Researcher: Our target is the HTH crp-type domain-containing protein from Brevundimonas, possibly one domain of it, and the binder is a 71-residue minibinder. Here are the two chains we start from.
Target sequence: MLSEGAWERLRLAAGVDYVLRFMLLYKEVAGGDPVTALVFVSAAQGCAQHVRNMHRHVALMGSEFLPDDLRRPVSLSALARSLNMSVETTRRHVEKLCVLGLASRTEDGGVMVDTRHLNRPEVRDAVASHSQHLEVFLNQLERLPITRVRR
Starting binder sequence: MTKKEELQQEVDEFFDGFIEFVKKIVKKLVKKNPKDKEFVKDVKSVGTALVMLLNILKKQAQEEIEKRYNS
How does the starting design sit?

Modeller: Two binder helices lie against the target. On helix 1, the binder's Phe14 is buried among the target's Arg11, Leu12, Gly15, Val16 and Val19, while Glu10 and Glu13 pair with the target's Arg11 and Arg148. On helix 2, Leu53, Leu54 and Leu57 cover a greasy patch that includes the target's Val19 and Phe22, and Arg68 reaches the target's Asn139 and Glu142. All of this is modelled: the structures and the direction of every binding change come from computation, and no measurement has confirmed them.

Researcher: That design is our first template. Round 1 puts glutamate in place of Lys67, a helix 2 residue that only grazes the target's Val58. Is this variant predicted to be a poorer binder than the template?

Modeller: No, an equivalent one by prediction, so the template stays. Glu67 makes no lasting contact with the target. The old lysine did little there either, which probably explains why reversing the charge costs nothing.

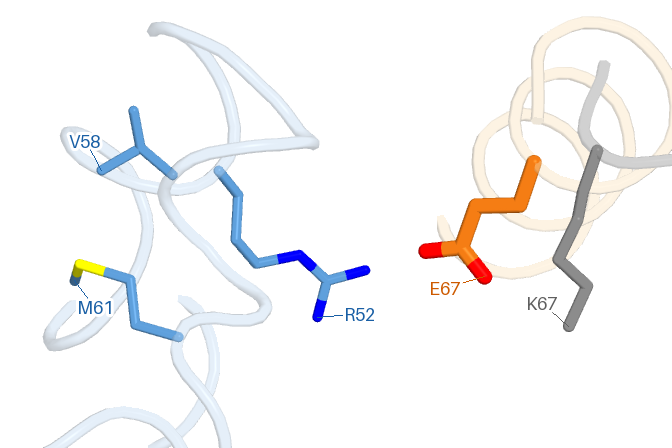
Glutamate in place of Lys67, old side chain gray and new one orange, with the target's Arg52, Val58 and Met61 in blue. Each close-up shows one of several predicted models, with close polar atoms joined by dashes; a bond that most other predictions lack is treated as absent in the text.

Researcher: Round 2 places lysine at Phe14, the helix 1 residue set among the target's Arg11, Leu12, Gly15, Val16 and Val19. Does that leave predicted binding unchanged?

Modeller: No, predicted binding goes down, and by a large margin. The template is kept. The model finds no reliable placement for the complex, so there are no new contacts to read. A likely reason is that a charged side chain is a poor replacement for an aromatic ring in a mostly nonpolar setting.

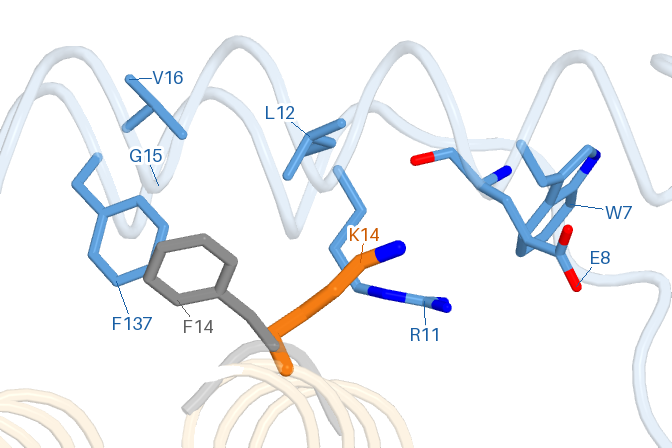
Lysine in place of Phe14, laid onto the earlier design's pose, with the target's Trp7, Glu8, Arg11, Leu12, Gly15, Val16 and Phe137.

Researcher: Round 3 moves one turn along helix 1, with valine in place of Phe18. The phenylalanine makes only slight contact with the target's Val19. Would the variant be preferred over the template for engaging the target?

Modeller: No; neither is predicted to bind better, and the template is unchanged. Val18 has no steady contact with the target, and the binder's Glu10 no longer rests against the target's Arg11. Since Phe18 contributed so little contact, trimming it to another nonpolar residue plausibly matters little.

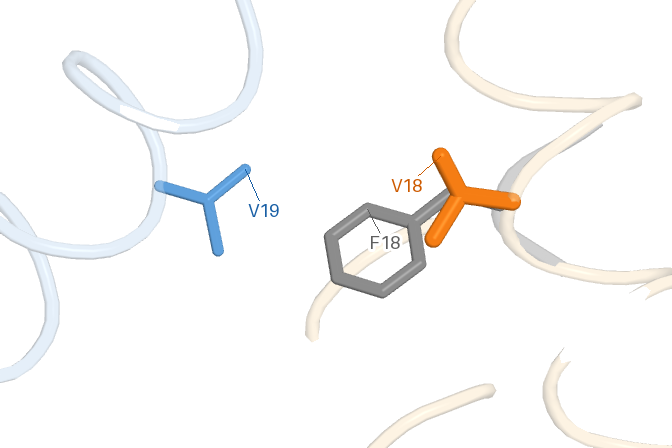
Valine in place of Phe18, beside the target's Val19.

Researcher: Round 4 returns to Phe14, this time with serine. The old contacts are the same five target residues, Arg11 through Val19. Could this mutation give the binder a tighter hold?

Modeller: No, the modelled hold is far looser, and the template stands. Again the complex has no dependable pose. Serine is uncharged but small and polar, so the likely loss is the large nonpolar surface that phenylalanine supplies.

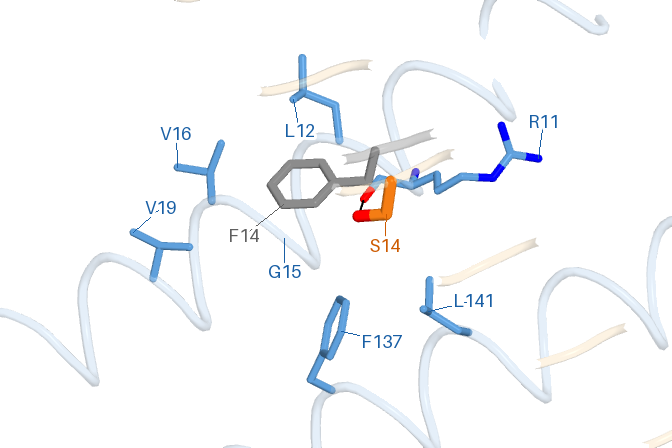
Serine in place of Phe14, with the target's Arg11, Leu12, Gly15, Val16, Val19, Phe137 and Leu141.

Researcher: Round 5 puts tyrosine in place of Arg68, near the end of helix 2. The arginine lies against the target's Leu138, hydrogen-bonds to its Asn139 and forms a salt bridge with its Glu142. Does the binder bind better with tyrosine?

Modeller: No, much worse according to the prediction, so the template remains. No trustworthy arrangement of the complex emerges. Tyrosine can hydrogen-bond but has no positive charge to pair with the target's Glu142, which is the probable weakness.

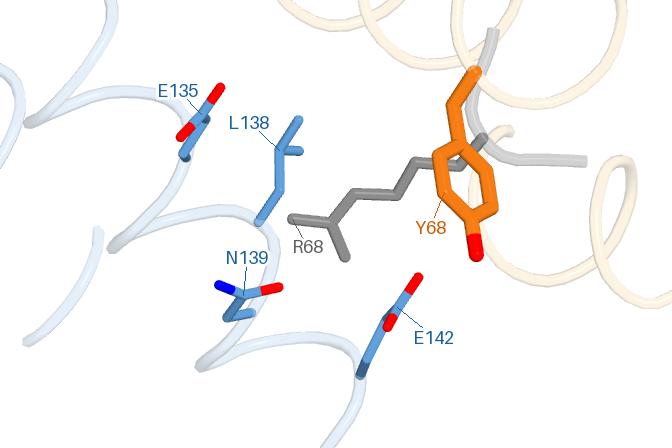
Tyrosine in place of Arg68, with the target's Glu135, Leu138, Asn139 and Glu142.

Researcher: Round 6 puts tyrosine in place of Glu10, which rests on the target's Arg11 and Arg148 and forms salt bridges with both. After that, does the binder hold the target more or less avidly?

Modeller: Less avidly, the prediction says, and the template is retained. Tyr10 does find partners: it hydrogen-bonds to the target's backbone at Pro145, Ile146 and Thr147 and touches the Ile146 side chain. But it has left Arg11, and nearby the binder's Glu13 loses its salt bridge with that same arginine. Giving up Arg11 at position 10 may be what the new contacts fail to repay.

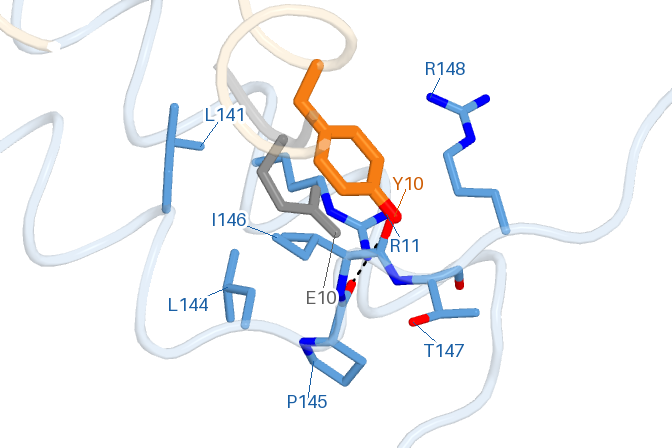
Tyrosine in place of Glu10, with the target's Arg11, Leu141, Leu144, Pro145, Ile146, Thr147 and Arg148.

Researcher: Round 7 puts tryptophan in place of Ala61 on helix 2. The alanine just brushes the target's Leu134 and Leu138. Is this variant a poorer binder than the template?

Modeller: Yes, a far poorer one by prediction, and the template doesn't change. The model can't settle on a pose. The neighbours are nonpolar, so polarity is not the obvious problem; more likely the large side chain has no room where the small alanine fits.

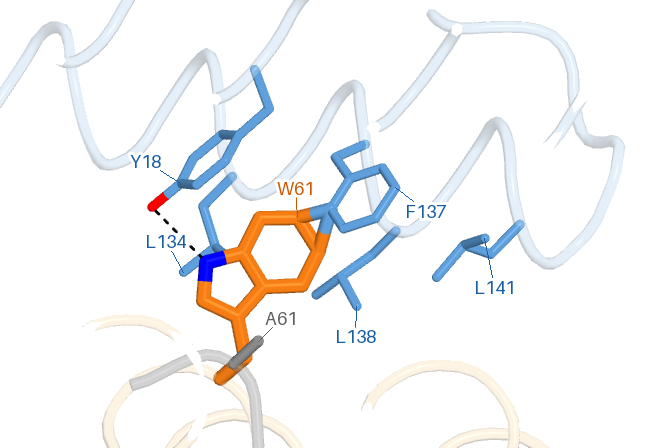
Tryptophan in place of Ala61, with the target's Tyr18, Leu134, Phe137, Leu138 and Leu141.

Researcher: Round 8 is at Glu10 again, now with glutamine. The residue being replaced is still the one paired with the target's Arg11 and Arg148. Does glutamine leave predicted binding unchanged?

Modeller: Yes, unchanged as far as the prediction can tell, and the template stays put. Gln10 hydrogen-bonds to the target's Arg11 and to the backbone of its Leu141, and sits against Leu141 and Ile146. The binder's Glu13 loses its salt bridge with Arg11, as it did with tyrosine. Unlike tyrosine, though, glutamine keeps its own hold on Arg11, which may be why the exchange comes out even.

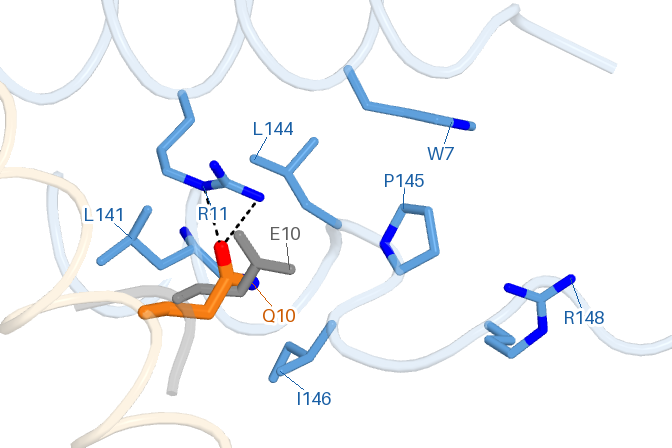
Glutamine in place of Glu10, with the target's Trp7, Arg11, Leu141, Leu144, Pro145, Ile146 and Arg148.

Researcher: Round 9 puts lysine in place of Leu57, which rests on the target's Tyr18, Val19 and Phe22. Would this variant be preferred over the template?

Modeller: No, the template is predicted to bind far better and keeps its place. No believable pose comes back. The inference is simple: a positive charge is poorly matched to a patch formed by two aromatic residues and a valine.

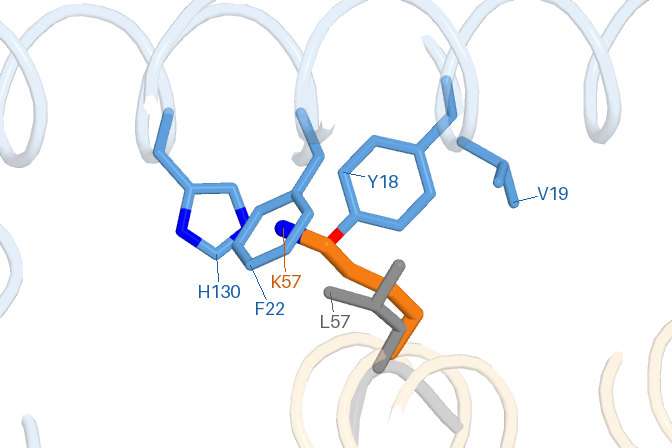
Lysine in place of Leu57, laid onto the earlier design's pose, with the target's Tyr18, Val19, Phe22 and His130.

Researcher: Round 10 carries two mutations: tyrosine in place of Glu13, which pairs with the target's Arg11 and Arg148, and isoleucine in place of Glu64, which lies against the target's Leu134 and Leu138. Could the pair give a tighter hold?

Modeller: No, a looser hold is predicted, and the template carries on. Ile64 keeps both leucines and adds the target's Met61, while Tyr13 makes only passing contact with the target's Arg151. Losing the negative charge at 13 may contribute, but the mutations came together, so the drop can't be assigned to either.

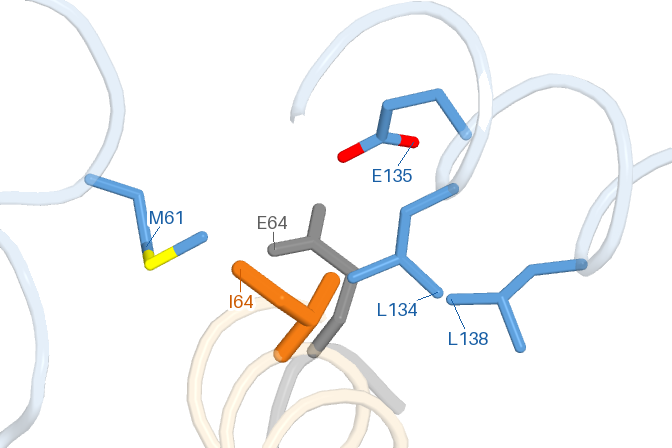
Isoleucine in place of Glu64, with the target's Met61, Leu134, Glu135 and Leu138.

Researcher: Round 11 is another pair: aspartate in place of Glu64, with its contacts to the target's Leu134 and Leu138, and lysine in place of Tyr69, which hydrogen-bonds to the target's Glu142. Does the binder bind better with both?

Modeller: No, much worse in the prediction, so the template holds. The complex can't be placed with any certainty. With no contacts to compare and two changes at once, the cause stays open.

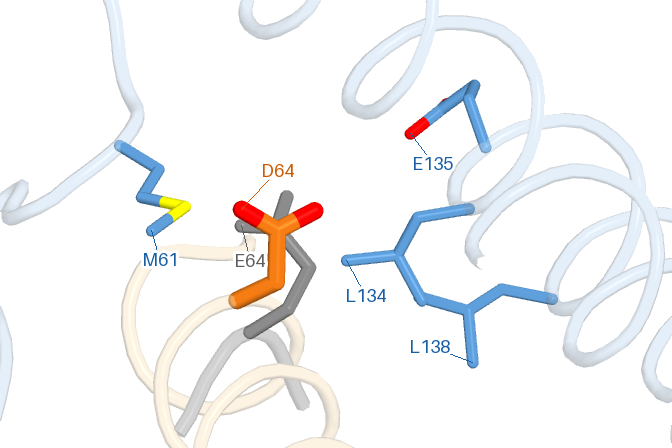
Aspartate in place of Glu64, with the target's Met61, Leu134, Glu135 and Leu138.

Researcher: Round 12 goes back to Phe18, which only skims the target's Val19, and puts aspartate there. More or less avid?

Modeller: Far less avid, it is predicted, and the template survives. The pose is lost. Valine was tolerated here, so a smaller side chain alone isn't the trouble; the negative charge next to a nonpolar part of the interface is the likelier one.

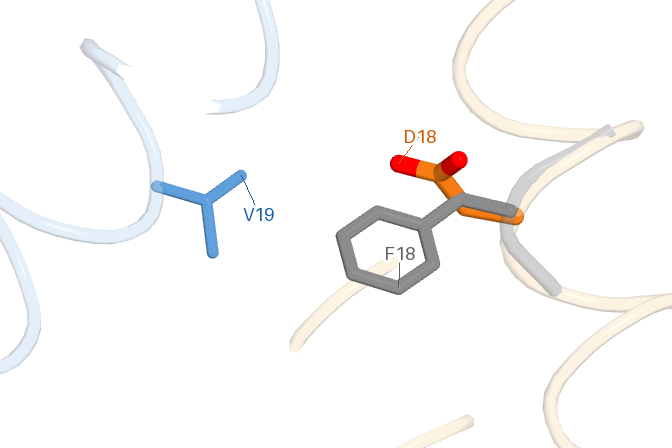
Aspartate in place of Phe18, laid onto the earlier design's pose, beside the target's Val19.

Researcher: Round 13 tries histidine in place of Glu10, the residue salt-bridged to the target's Arg11 and Arg148. Is the histidine variant a poorer binder than the template?

Modeller: No, it is predicted to be a better one, and it becomes the new template. His10 rests against the target's Trp7, Arg11, Leu141 and Leu144 and hydrogen-bonds to Arg11. Histidine probably suits this spot because its ring can meet nonpolar neighbours while its polar atoms still engage the arginine.

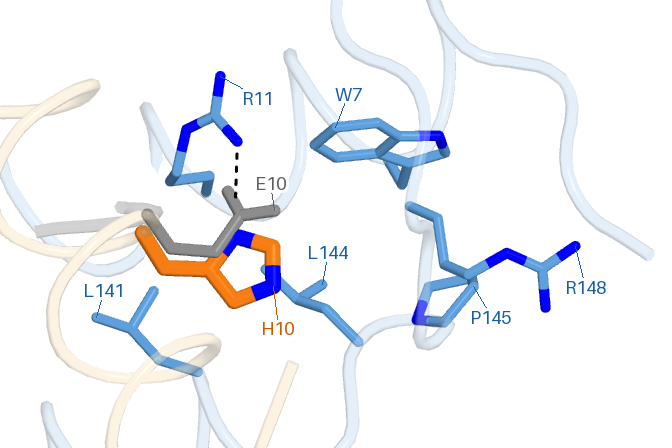
Histidine in place of Glu10, with the target's Trp7, Arg11, Leu141, Leu144, Pro145 and Arg148.

Researcher: So histidine at 10 is now carried forward. Round 14 adds phenylalanine in place of Leu7, which sits on the target's Leu138, Leu141 and Glu142. Does that leave predicted binding unchanged?

Modeller: No, it goes down sharply in the prediction, and the histidine template stays. Phe7 touches the same three target residues as the leucine. Elsewhere, the binder's His10 loses the target's Leu141, and Arg68 gives up Leu138 while gaining a salt bridge with Glu135. These shifts don't explain so large a fall.

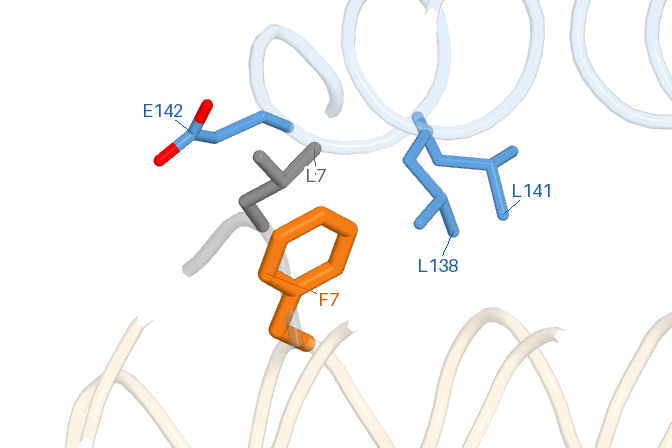
Phenylalanine in place of Leu7, with the target's Leu138, Leu141 and Glu142.

Researcher: Round 15 puts tyrosine in place of Gln60 on helix 2. In the current template the glutamine makes only light contact with the target's Tyr18, His130 and Leu134. Would the tyrosine variant be preferred?

Modeller: Yes, it is predicted to bind better, and it is the new template. Tyr60 lies against the target's Phe22, Gln45, Leu60 and His130 and hydrogen-bonds to Gln45. The likely gain is a broad aromatic surface that still has a polar group to offer.

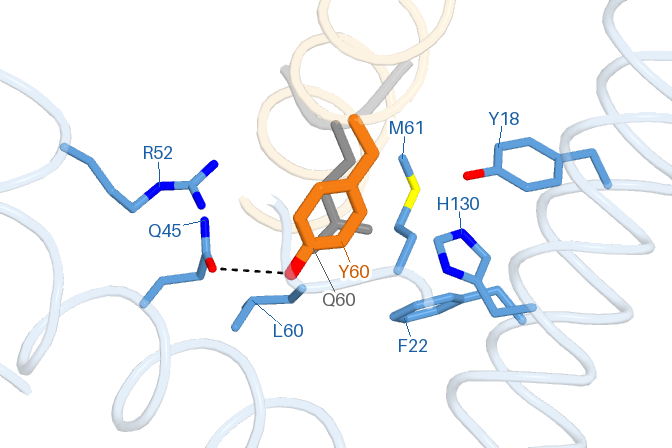
Tyrosine in place of Gln60, with the target's Tyr18, Phe22, Gln45, Arg52, Leu60, Met61 and His130.

Researcher: The template now has His10 and Tyr60. Round 16 puts isoleucine in place of Phe18, which has no steady target contact in this version. Could it tighten the hold?

Modeller: No, the predicted hold stays similar, and the template is not replaced. Ile18 comes only marginally close to the target's Val16. Two hydrogen bonds to the target's Asn84 disappear, one from the binder's Lys44 backbone and one from Ser45. As with valine, one nonpolar residue seems able to stand in for another here.

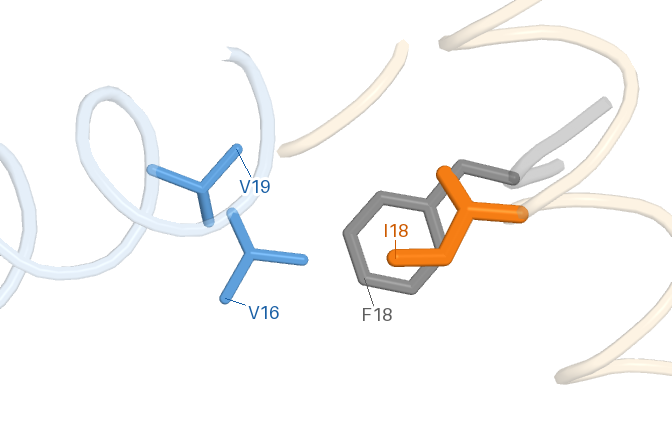
Isoleucine in place of Phe18, with the target's Val16 and Val19.

Researcher: Round 17 puts aspartate in place of Glu13, which now rests on the target's Arg11. Does the binder bind better with aspartate?

Modeller: No, about the same by prediction, so the template continues. Asp13 still lies against Arg11 and is modelled in a salt bridge with it. Both residues carry a negative charge, which probably matters more here than the small difference in length.

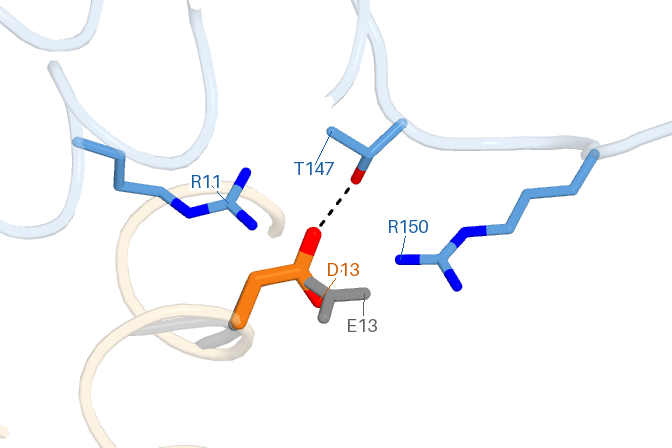
Aspartate in place of Glu13, with the target's Arg11, Thr147 and Arg150.

Researcher: Round 18 combines lysine in place of Glu38, which has no steady contact with the target, and glutamine in place of Lys59, whose positive charge sits close to that of the target's Arg52. After both, is binding more or less avid?

Modeller: More avid, according to the prediction, and the double variant becomes the template. Lys38 still touches nothing steadily. Gln59 hydrogen-bonds to the target's Arg52 and rests against it, and removing the like charge is a plausible benefit. The pair was not separated, however, so a share for Lys38 can't be excluded.

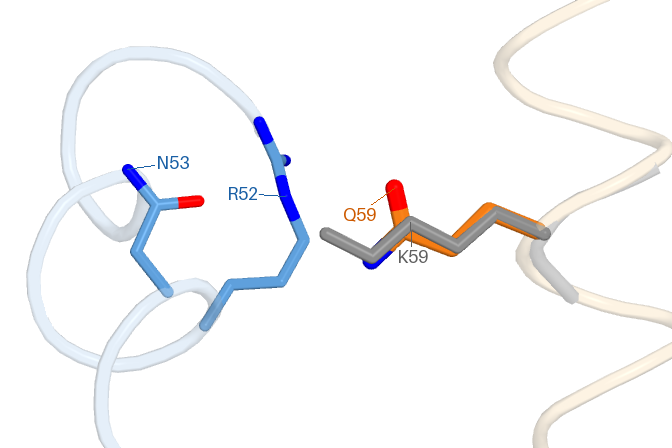
Glutamine in place of Lys59, with the target's Arg52 and Asn53.

Researcher: Where does that leave the design?

Modeller: That was the last round, so this template is the overall best. It differs from the start by His10, Lys38, Gln59 and Tyr60, and is predicted to bind far better than the starting design.
Final binder sequence: MTKKEELQQHVDEFFDGFIEFVKKIVKKLVKKNPKDKKFVKDVKSVGTALVMLLNILKQYAQEEIEKRYNS

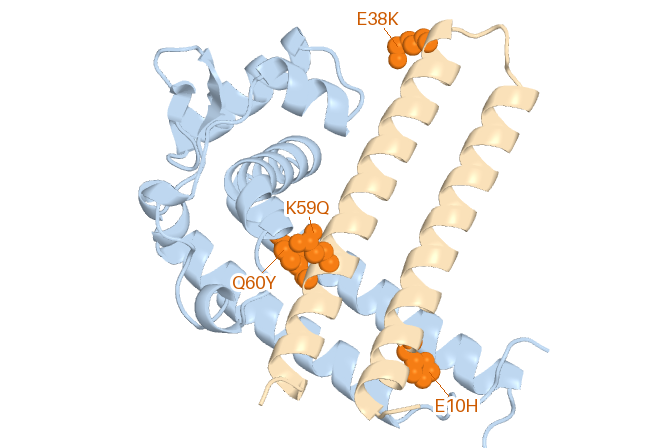
The whole final complex, target pale blue and binder pale orange, with the side chains that differ from the start as orange spheres.

Researcher: What does this target want from a binder, then?

Modeller: The predictions favor a nonpolar core with polar and charged contacts around it. At the core, they favor phenylalanine at 14, against the target's Leu12, Val16 and Val19; both lysine and serine there are heavily penalised. Leucine suits 57, beside the target's Tyr18, Val19 and Phe22, where lysine fails. Leu53 and Leu54 extend that patch, though neither was varied. Leucine is also favored over phenylalanine at 7, for reasons the contacts leave unclear.

Researcher: And around the core?

Modeller: Position 10 should keep hold of the target's Arg11. Histidine does so and adds nonpolar contact, glutamate and glutamine come out level with each other, and tyrosine, which lets go of Arg11, falls behind. At 13, either acid serves equally well near that arginine; tyrosine appeared only in a losing pair. Arginine at 68 is favored for the target's acidic Glu135 and Glu142, and tyrosine is no substitute. Tyrosine at 60 is preferred to glutamine, reaching the target's Phe22, Gln45 and His130. Near the target's Arg52, an uncharged glutamine at 59 looks better than lysine, with the doubt that it arrived alongside Lys38.

Researcher: What should be avoided?

Modeller: Charge in the nonpolar core, and bulk at 61, where alanine is favored over tryptophan. Position 18 accepts phenylalanine, valine or isoleucine but not aspartate, so light contact doesn't mean anything goes. Position 67 tolerates a charge reversal. Positions 64 and 69 changed only in pairs, so their individual preferences remain unknown.